A Helical Minibinder Against a MarR Family Regulator

The starting design is a 65-residue minibinder that rests its second and third helices, and the loop between them, against a mostly helical stretch of its target, a DNA-binding MarR family transcriptional regulator from Chelatococcaceae.

Target sequence: MSTDGVTDGVADGDEPKLNLQSYLPYRMAVLSEVVAQGLARQHLNRFHIAIPEWRVLATLGAFSPLTAKAIGQHSRMHKTKVSRAVTALEARSLLRSEVSPHDRREINLWLSEEGQELYRQIVPLAHAYQAEIVAGIDPQDLETMTRTMEIIFQRADA

Starting binder sequence: SEFFEALEKAFLDNLDKPDFDFDDFEVDAIKAFKEEFGKDEEKLKRLFALLDEFEEIYEEYKASQ

Backbone model:
Amino acid sequence: MSTDGVTDGVADGDEPKLNLQSYLPYRMAVLSEVVAQGLARQHLNRFHIAIPEWRVLATLGAFSPLTAKAIGQHSRMHKTKVSRAVTALEARSLLRSEVSPHDRREINLWLSEEGQELYRQIVPLAHAYQAEIVAGIDPQDLETMTRTMEIIFQRADA
Amino acid sequence: SEFFEALEKAFLDNLDKPDFDFDDFEVDAIKAFKEEFGKDEEKLKRLFALLDEFEEIYEEYKASQ
């Protein structure tokens, strides 16, 4: 029931609103989701790999071994997302784990042999997807975008 | 079934406590699942569905406070 909107043109009574189409944090969140969904649709789904699982695989591909906590730190994933993704990947034998020789409470994770093989298959597809989504964009525009994104990242991470 | 019943009881017994943290509960439940069932993919899907249901109940409980 909207009984209040008709006369709300009085400037002093207006509630502030965000224009989401021009609000950069919103635009970046939506872009990230669209790009991730495109990768999943074109490439990940046929391997039965969800986006969080791919993020874990990619993180371990770059930085093995890691604990689940360290995976979350590297990937900026929430701990429940990491826990579910790691467990799903373990159930498929795509990861292996060992208790740390230095601290028995810590469990180190690696890609298994099967996980490494899957990672090797997906990496070139991920590169091809990136090339596809930036195709035809002026290289200087991409360079400027990358540089500006890094500046924003550093300001938000501080 | 004995595991899932115990998990449901643990959730219902604790959701109204002031120091209850659903995210910690979920992580702990997944650890306990791995100890009980290892790499059982079908039961793991069941666990995730149950945890999603618990989260929905918990959010409704919080909203009603």
């Amino acid at each position: 029931m909207s009984t209040d909107g008709v006369t709300d043109g009085v400037a002093d009574g207006d509630e502030p609103k965000l224009n989401l189409q021009s609000y950069l944090p919103y635009r970046m969140a939506v872009l990230s989701e669209v790009v991730a969904q495109g990768l999943a649709r074109q490439h990940l789904n046929r391997f039965h790999i969800a986006i969080p699982e791919w993020r874990v695989l990619a993180t371990l591909g770059a930085f093995s071994p890691l604990t689940a906590k360290a995976i979350g730190q590297h990937s900026r994933m929430h701990k429940t997302k990491v826990s579910r993704a790691v467990t799903a990947l373990e159930a498929r034998s795509l990861l292996r784990s060992e208790v740390s020789p230095h601290d028995r409470r810590e469990i180190n994770l690696w890609l298994s042999e099967e996980g490494q093989e899957l990672y090797r298959q997906i990496v070139p597809l991920a590169h091809a997807y990136q090339a596809e989504i930036v195709a035809g964009i002026d290289p200087q525009d991409l360079e400027t975008m990358t540089r500006t994104m890094e500046i924003i990242f550093q300001r938000a991470d501080a | 079934s004995e595991f899932f019943e115990a998990l449901e009881k643990a959730f219902l017994d604790n959701l109204d406590k002031p120091d209850f943290d659903f995210d910690d509960f979920e992580v702990d439940a997944i650890k306990a699942f791995k100890e009980e069932f290892g790499k059982d993919e079908e039961k793991l899907k069941r666990l995730f569905a149950l945890l999603d249901e618990f989260e929905e109940i918990y959010e409704e409980y919080k909203a009603s406070q």

At one end of the site, binder D23, D24 and V27 gather around target H78, K79 and T80. In the middle, binder E26 and D52 form salt bridges with target R84, while I30, L44 and F48 lay nonpolar side chains along target S83, R84, T87 and A88. At the other end, binder K34, K39 and E41 meet the surface formed by target T87, E90 and A91. Throughout, residues numbered 78 or higher belong to the target.

All structures and outcomes here are computed, with each verdict coming from the score of a predicted interface and none from an experiment. Each mutant is built from and compared with the best design so far, called the reference.

The first mutant carries the swaps K39L and E41Q. In the starting design, K39 in the loop lies against target E90 and A91, and E41 in helix 3 touches A91. The pair is predicted to be helpful, and this mutant becomes the reference. L39 keeps the lysine's neighbors, Q41 adds a hydrogen bond to the backbone of A91, and binder K34 gains one to T87. Leucine and a neutral amide may suit the surface around an alanine better than charged groups do, although neither swap can be credited alone.

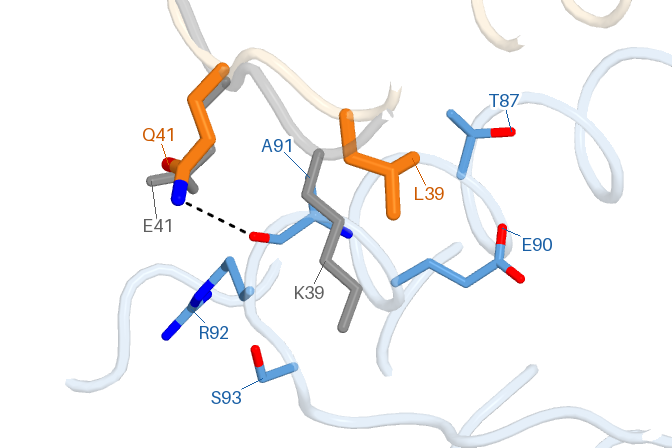
K39L and E41Q beside target T87, E90, A91, R92 and S93, with old side chains in gray, new ones in orange and target residues in blue. Here and below, any dashes link polar atoms that lie close in one sampled model; the discussion ignores those that don't recur across predictions.

The swap F48Q replaces the helix 3 phenylalanine that leans on target R84. Predicted binding is much weaker, and F48 stays. The mutant cannot be placed on the target with confidence, so its contacts are unknown. A broad aromatic ring plausibly gives the arginine a surface to lie on that a flexible, polar glutamine cannot supply.

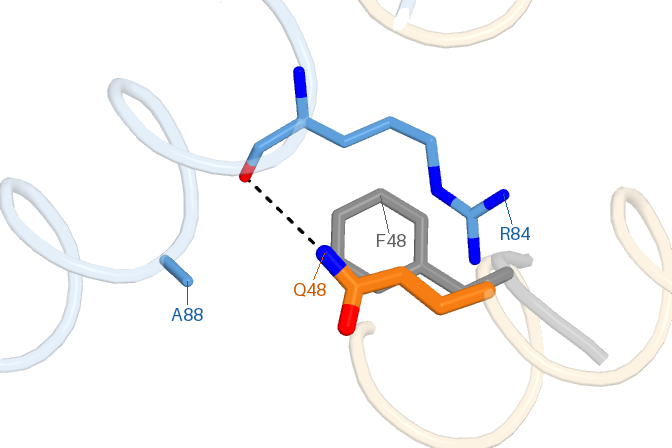
F48Q with target R84 and A88.

The next mutant combines L39V, at the loop residue touching target E90 and A91, with F48W, at the ring beside R84. Together they are predicted to be harmless but bring no gain, so neither is kept. V39 holds the same contacts, and W48 reaches T87 as well as R84. Both positions seem to allow some change in size when the character of the side chain is preserved.

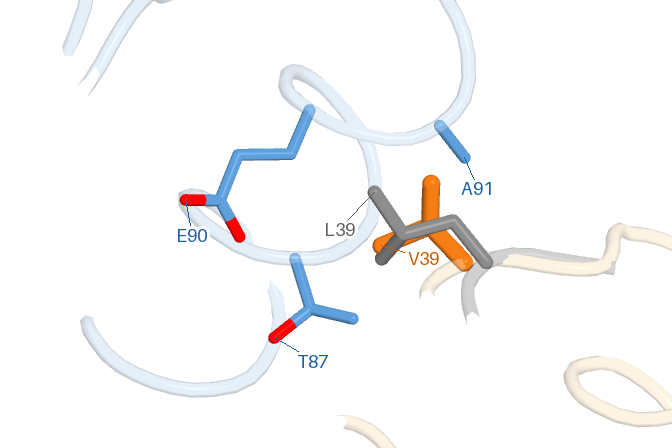
L39V with target T87, E90 and A91.

In helix 2, V27L lengthens a side chain that rests on target K79 and T80. This mutant is superior by the score and becomes the reference. L27 touches the same residues, so no new partner accounts for the gain. Its extra carbon may fit more snugly against the lysine's hydrocarbon stem and the threonine's methyl group.

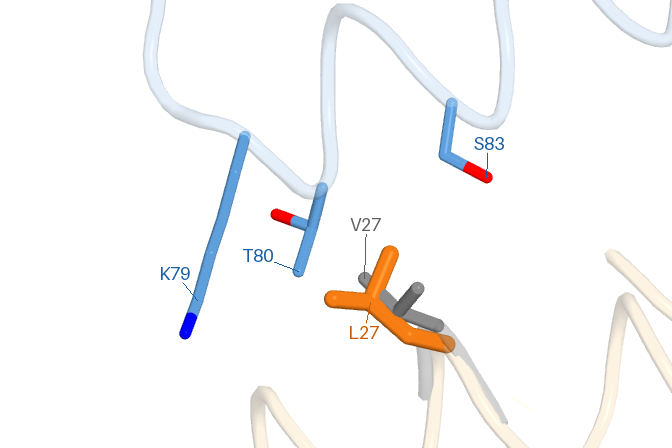
V27L with target K79, T80 and S83.

F54L alters a helix 3 residue that has no lasting contact with the target. Predicted binding is essentially unchanged, and the reference keeps F54. The leucine also stays out of the interface, which probably explains the indifference.

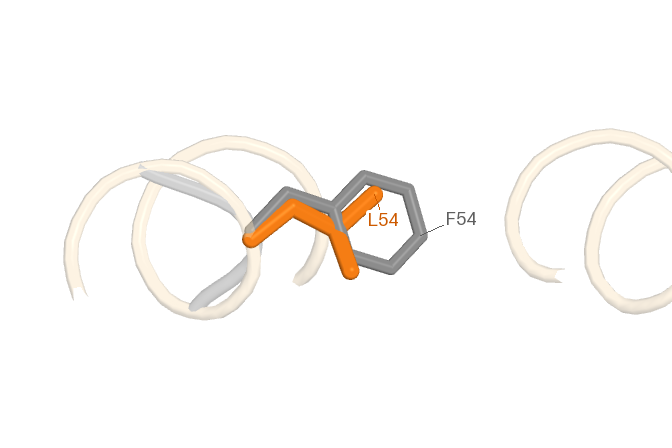
F54L, with no target residue near enough to show.

K34L and L44M are made together. Binder K34 lies against target T87, hydrogen bonds to it and forms a salt bridge with E90, while L44 also touches T87. The combination is predicted to be very harmful and is dropped. L34 only grazes T87, M44 touches T87 and A91, and T87 gains contact with binder F48 while losing it with I30. Loss of the lysine's polar bonds is a likely cause, but the methionine and the altered packing may share the blame.

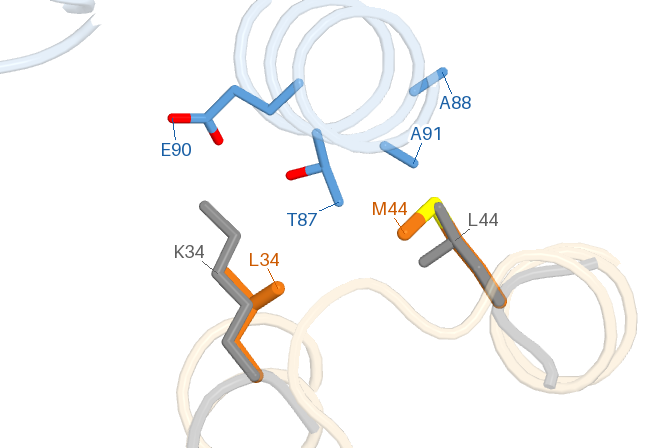
K34L and L44M with target T87, A88, E90 and A91.

E2S falls in helix 1, where the glutamate makes no consistent contact with the target. The mutant is level with the reference by the score and is not retained. Serine finds no partner either, as expected in a helix that contributes nothing directly to the interface.

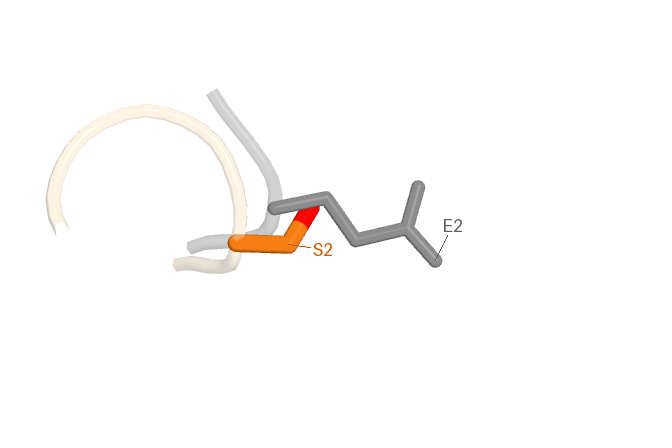
E2S, with no target residue within drawing range.

L27Q puts an amide in place of the leucine that covers target K79 and T80. By the score, the result is far inferior, so L27 remains. Q27 still touches K79 but loses T80. Since both valine and leucine fare better, the position appears to need a nonpolar side chain, and length alone is not enough.

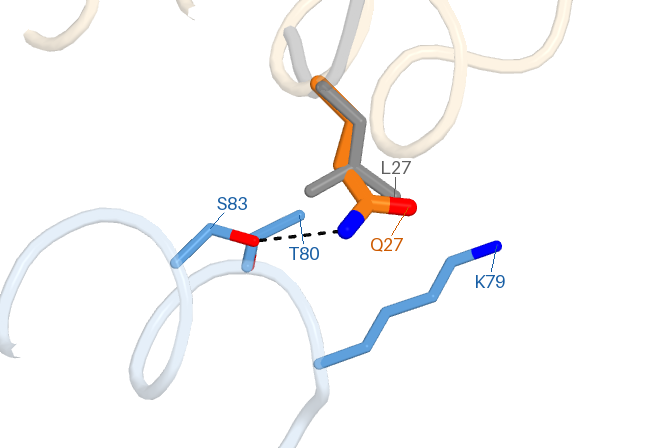
L27Q with target K79, T80 and S83.

Another mutant pairs I30L with F48W. In the reference, I30 sits against target S83 and T87, and F48 against R84. Predicted binding is far weaker, and both swaps are discarded. L30 keeps the same partners and W48 adds T87, so the contacts do not explain the drop. Because F48W is tolerated alongside L39V, suspicion falls on the changed branching at position 30, or on crowding between the two new side chains near T87.

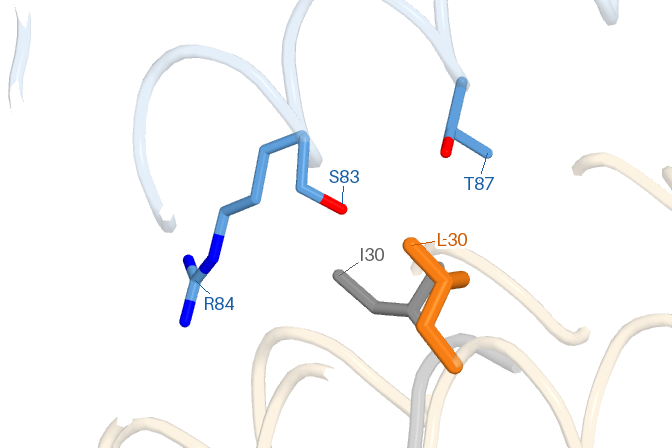
I30L with target S83, R84 and T87.

D52L exchanges the helix 3 aspartate, a salt-bridge partner of target R84, for a nonpolar residue of similar shape. The swap is predicted to be strongly harmful, and D52 stays. L52 makes no persistent contact with the target, though binder F48 picks up T87. The charge pair with the arginine is probably what makes this position valuable.

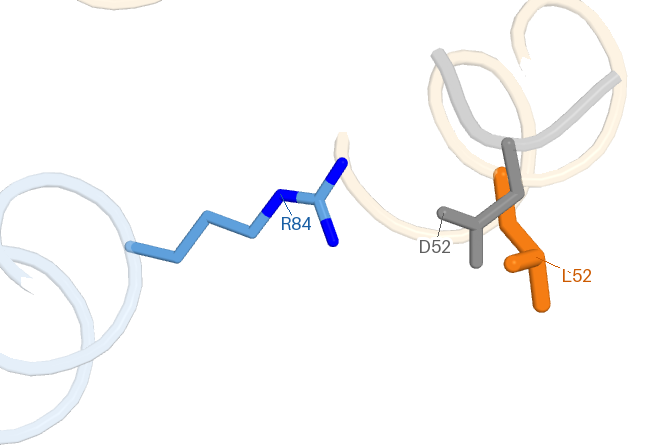
D52L with target R84.

K34M and F48Y change both the lysine that bonds to target T87 and E90 and the ring next to R84. This mutant is far inferior by the score and is set aside. No reliable arrangement of the complex emerges. Methionine cannot form the salt bridge, which echoes the mutant containing K34L, but the tyrosine's added hydroxyl could also be at fault.

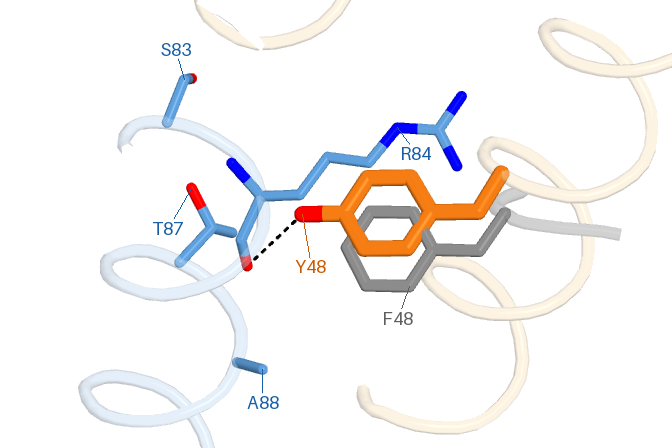
F48Y with target S83, R84, T87 and A88.

E26D and L27T shorten adjacent residues in helix 2. E26 touches target T80 and pairs with R84, and L27 spans K79 and T80. Predicted binding is weaker, so the reference stands. D26 preserves the glutamate's contacts and binder F48 gains T87, whereas T27 keeps T80 but lets go of K79. That loss fits a preference for a longer nonpolar residue at position 27, although a cost from the shorter acid cannot be excluded.

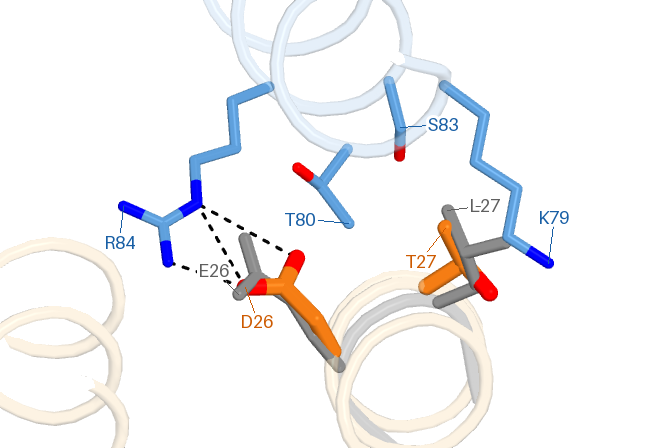
E26D and L27T with target K79, T80, S83 and R84.

E35R reverses the charge of a helix 2 residue with no regular partner on the target. It is predicted to be harmless, with no benefit, and is not carried forward. R35 does not engage the target either, so charge seems to matter little here, even directly beside binder K34.

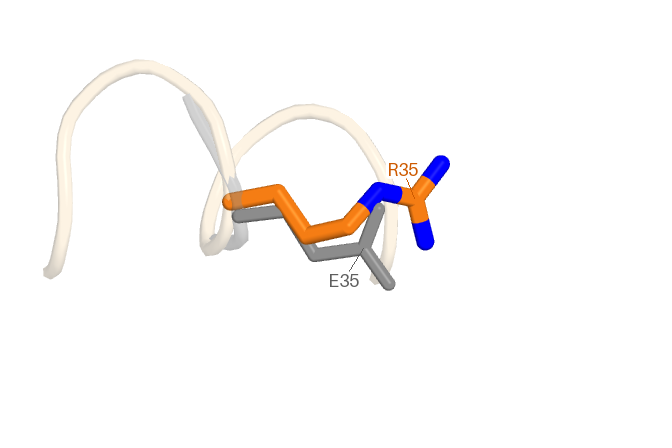
E35R, with no target residue close enough to appear.

E26Y places an aromatic ring where the glutamate touches target T80 and forms a salt bridge with R84. Predicted binding is stronger, and the mutant becomes the reference. Y26 still lies on T80 and now hydrogen bonds to R84, while binder D23 gains contact with K79 and F48 with T87. Tyrosine may offer more packing surface while keeping a polar link to the arginine, whose charge is still met by binder D52.

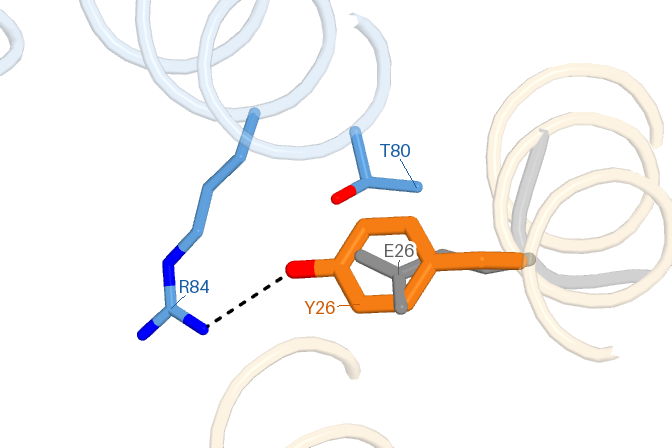
E26Y with target T80 and R84.

L39N and D52P replace the loop leucine against target E90 and A91 and the aspartate paired with R84. The two are predicted to be very harmful together and are not kept. The binder's placement becomes uncertain, leaving no contacts to interpret. Proline removes the charge and tends to disrupt a helix, which could be explanation enough, and the asparagine's share is unknown.

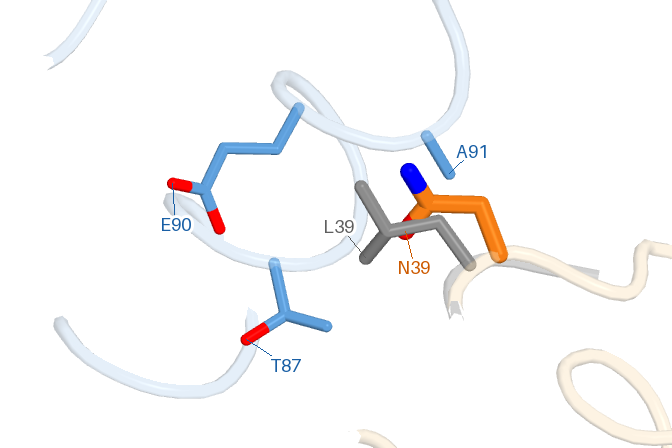
L39N, laid onto the reference pose, with target T87, E90 and A91.

In helix 3, L44S and F48E change the leucine touching target T87 and the ring that now spans R84 and T87. The mutant is greatly inferior by the score, and the reference is unchanged. No trustworthy binding position is predicted. Making both side chains polar probably strips this helix of its nonpolar contact face and may loosen the binder's own core.

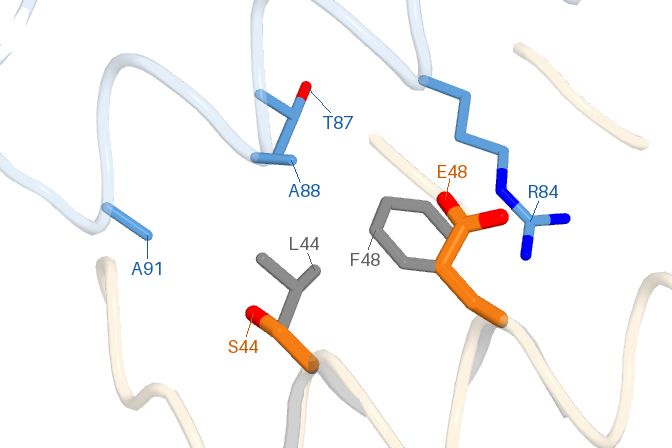
L44S and F48E, laid onto the reference pose, with target R84, T87, A88 and A91.

F48D, made alone, puts a short acid in place of the ring against target R84 and T87. Predicted binding is much weaker, and F48 is retained. Yet D48 touches R84, forms a salt bridge with it and adds a backbone hydrogen bond, while binder E55 pairs with target K81. These new contacts do not account for the outcome. As with F48Q, the likely loss is aromatic bulk, which added polar bonds apparently cannot replace.

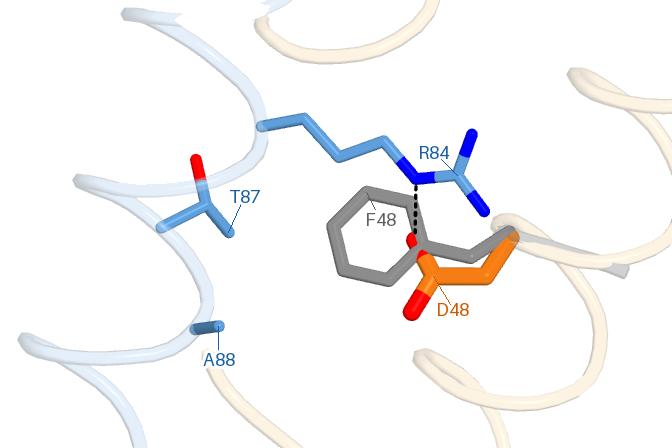
F48D with target R84, T87 and A88.

D23Q is combined with D52P. Binder D23 hydrogen bonds to target H78 and nestles against H78, K79 and T80, while D52 pairs with R84. This mutant is predicted to be severely harmed by the swaps and is rejected. Its position on the target cannot be settled. Both mutants containing D52P behave this way, so the proline is the common suspect and little can be concluded about Q23.

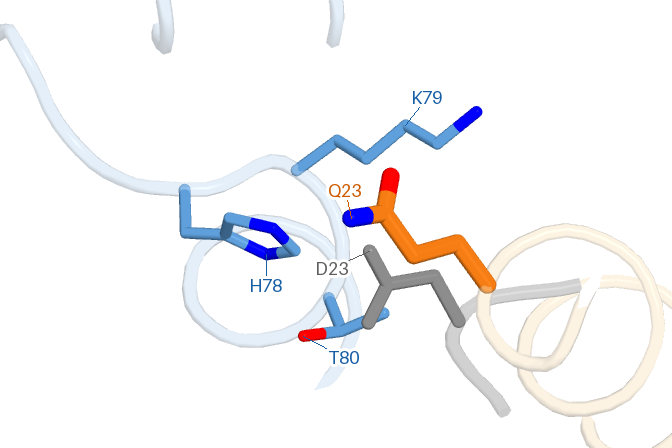
D23Q with target H78, K79 and T80.

The best design overall is the reference carrying E26Y, V27L, K39L and E41Q. It is far superior to the starting design by the score, and its interface is predicted with confidence.

Final binder sequence: SEFFEALEKAFLDNLDKPDFDFDDFYLDAIKAFKEEFGLDQEKLKRLFALLDEFEEIYEEYKASQ

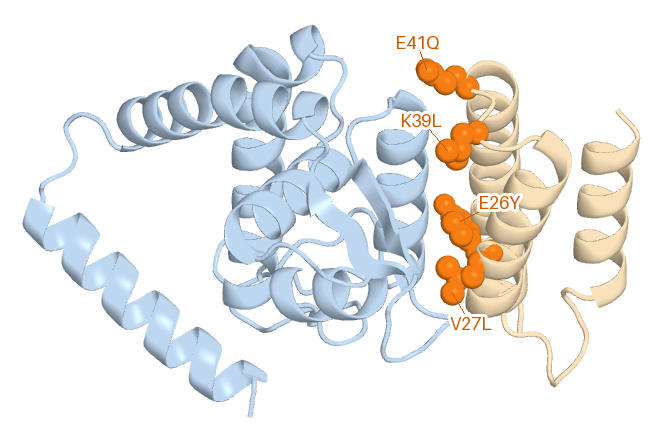
The final complex, with the target in pale blue, the binder in pale orange and the side chains that differ from the start as orange spheres.

The predictions favor a binder that surrounds target R84 with complementary chemistry: an aromatic ring at position 48, an aspartate at 52 and a tyrosine at 26. Phenylalanine is the best-supported choice at 48, since tryptophan is tolerated in only one of its two pairings. Over target K79 and T80, they favor leucine at 27, with D23 and D24 supplying polar contacts to H78 and K79 whose separate value is untested. Around target T87 and E90, they favor keeping nonpolar I30 and L44 and positively charged K34, though that evidence comes from double swaps. Near target A91, a nonpolar residue at 39 together with glutamine at 41 is preferred.

The changes to avoid are nonaromatic polar residues at 48, polar residues at 27, leucine or proline in place of the acid at 52, and probably loss of the lysine at 34. Swaps at binder positions 2, 35 and 54, which do not engage the target, leave predicted binding about where it is.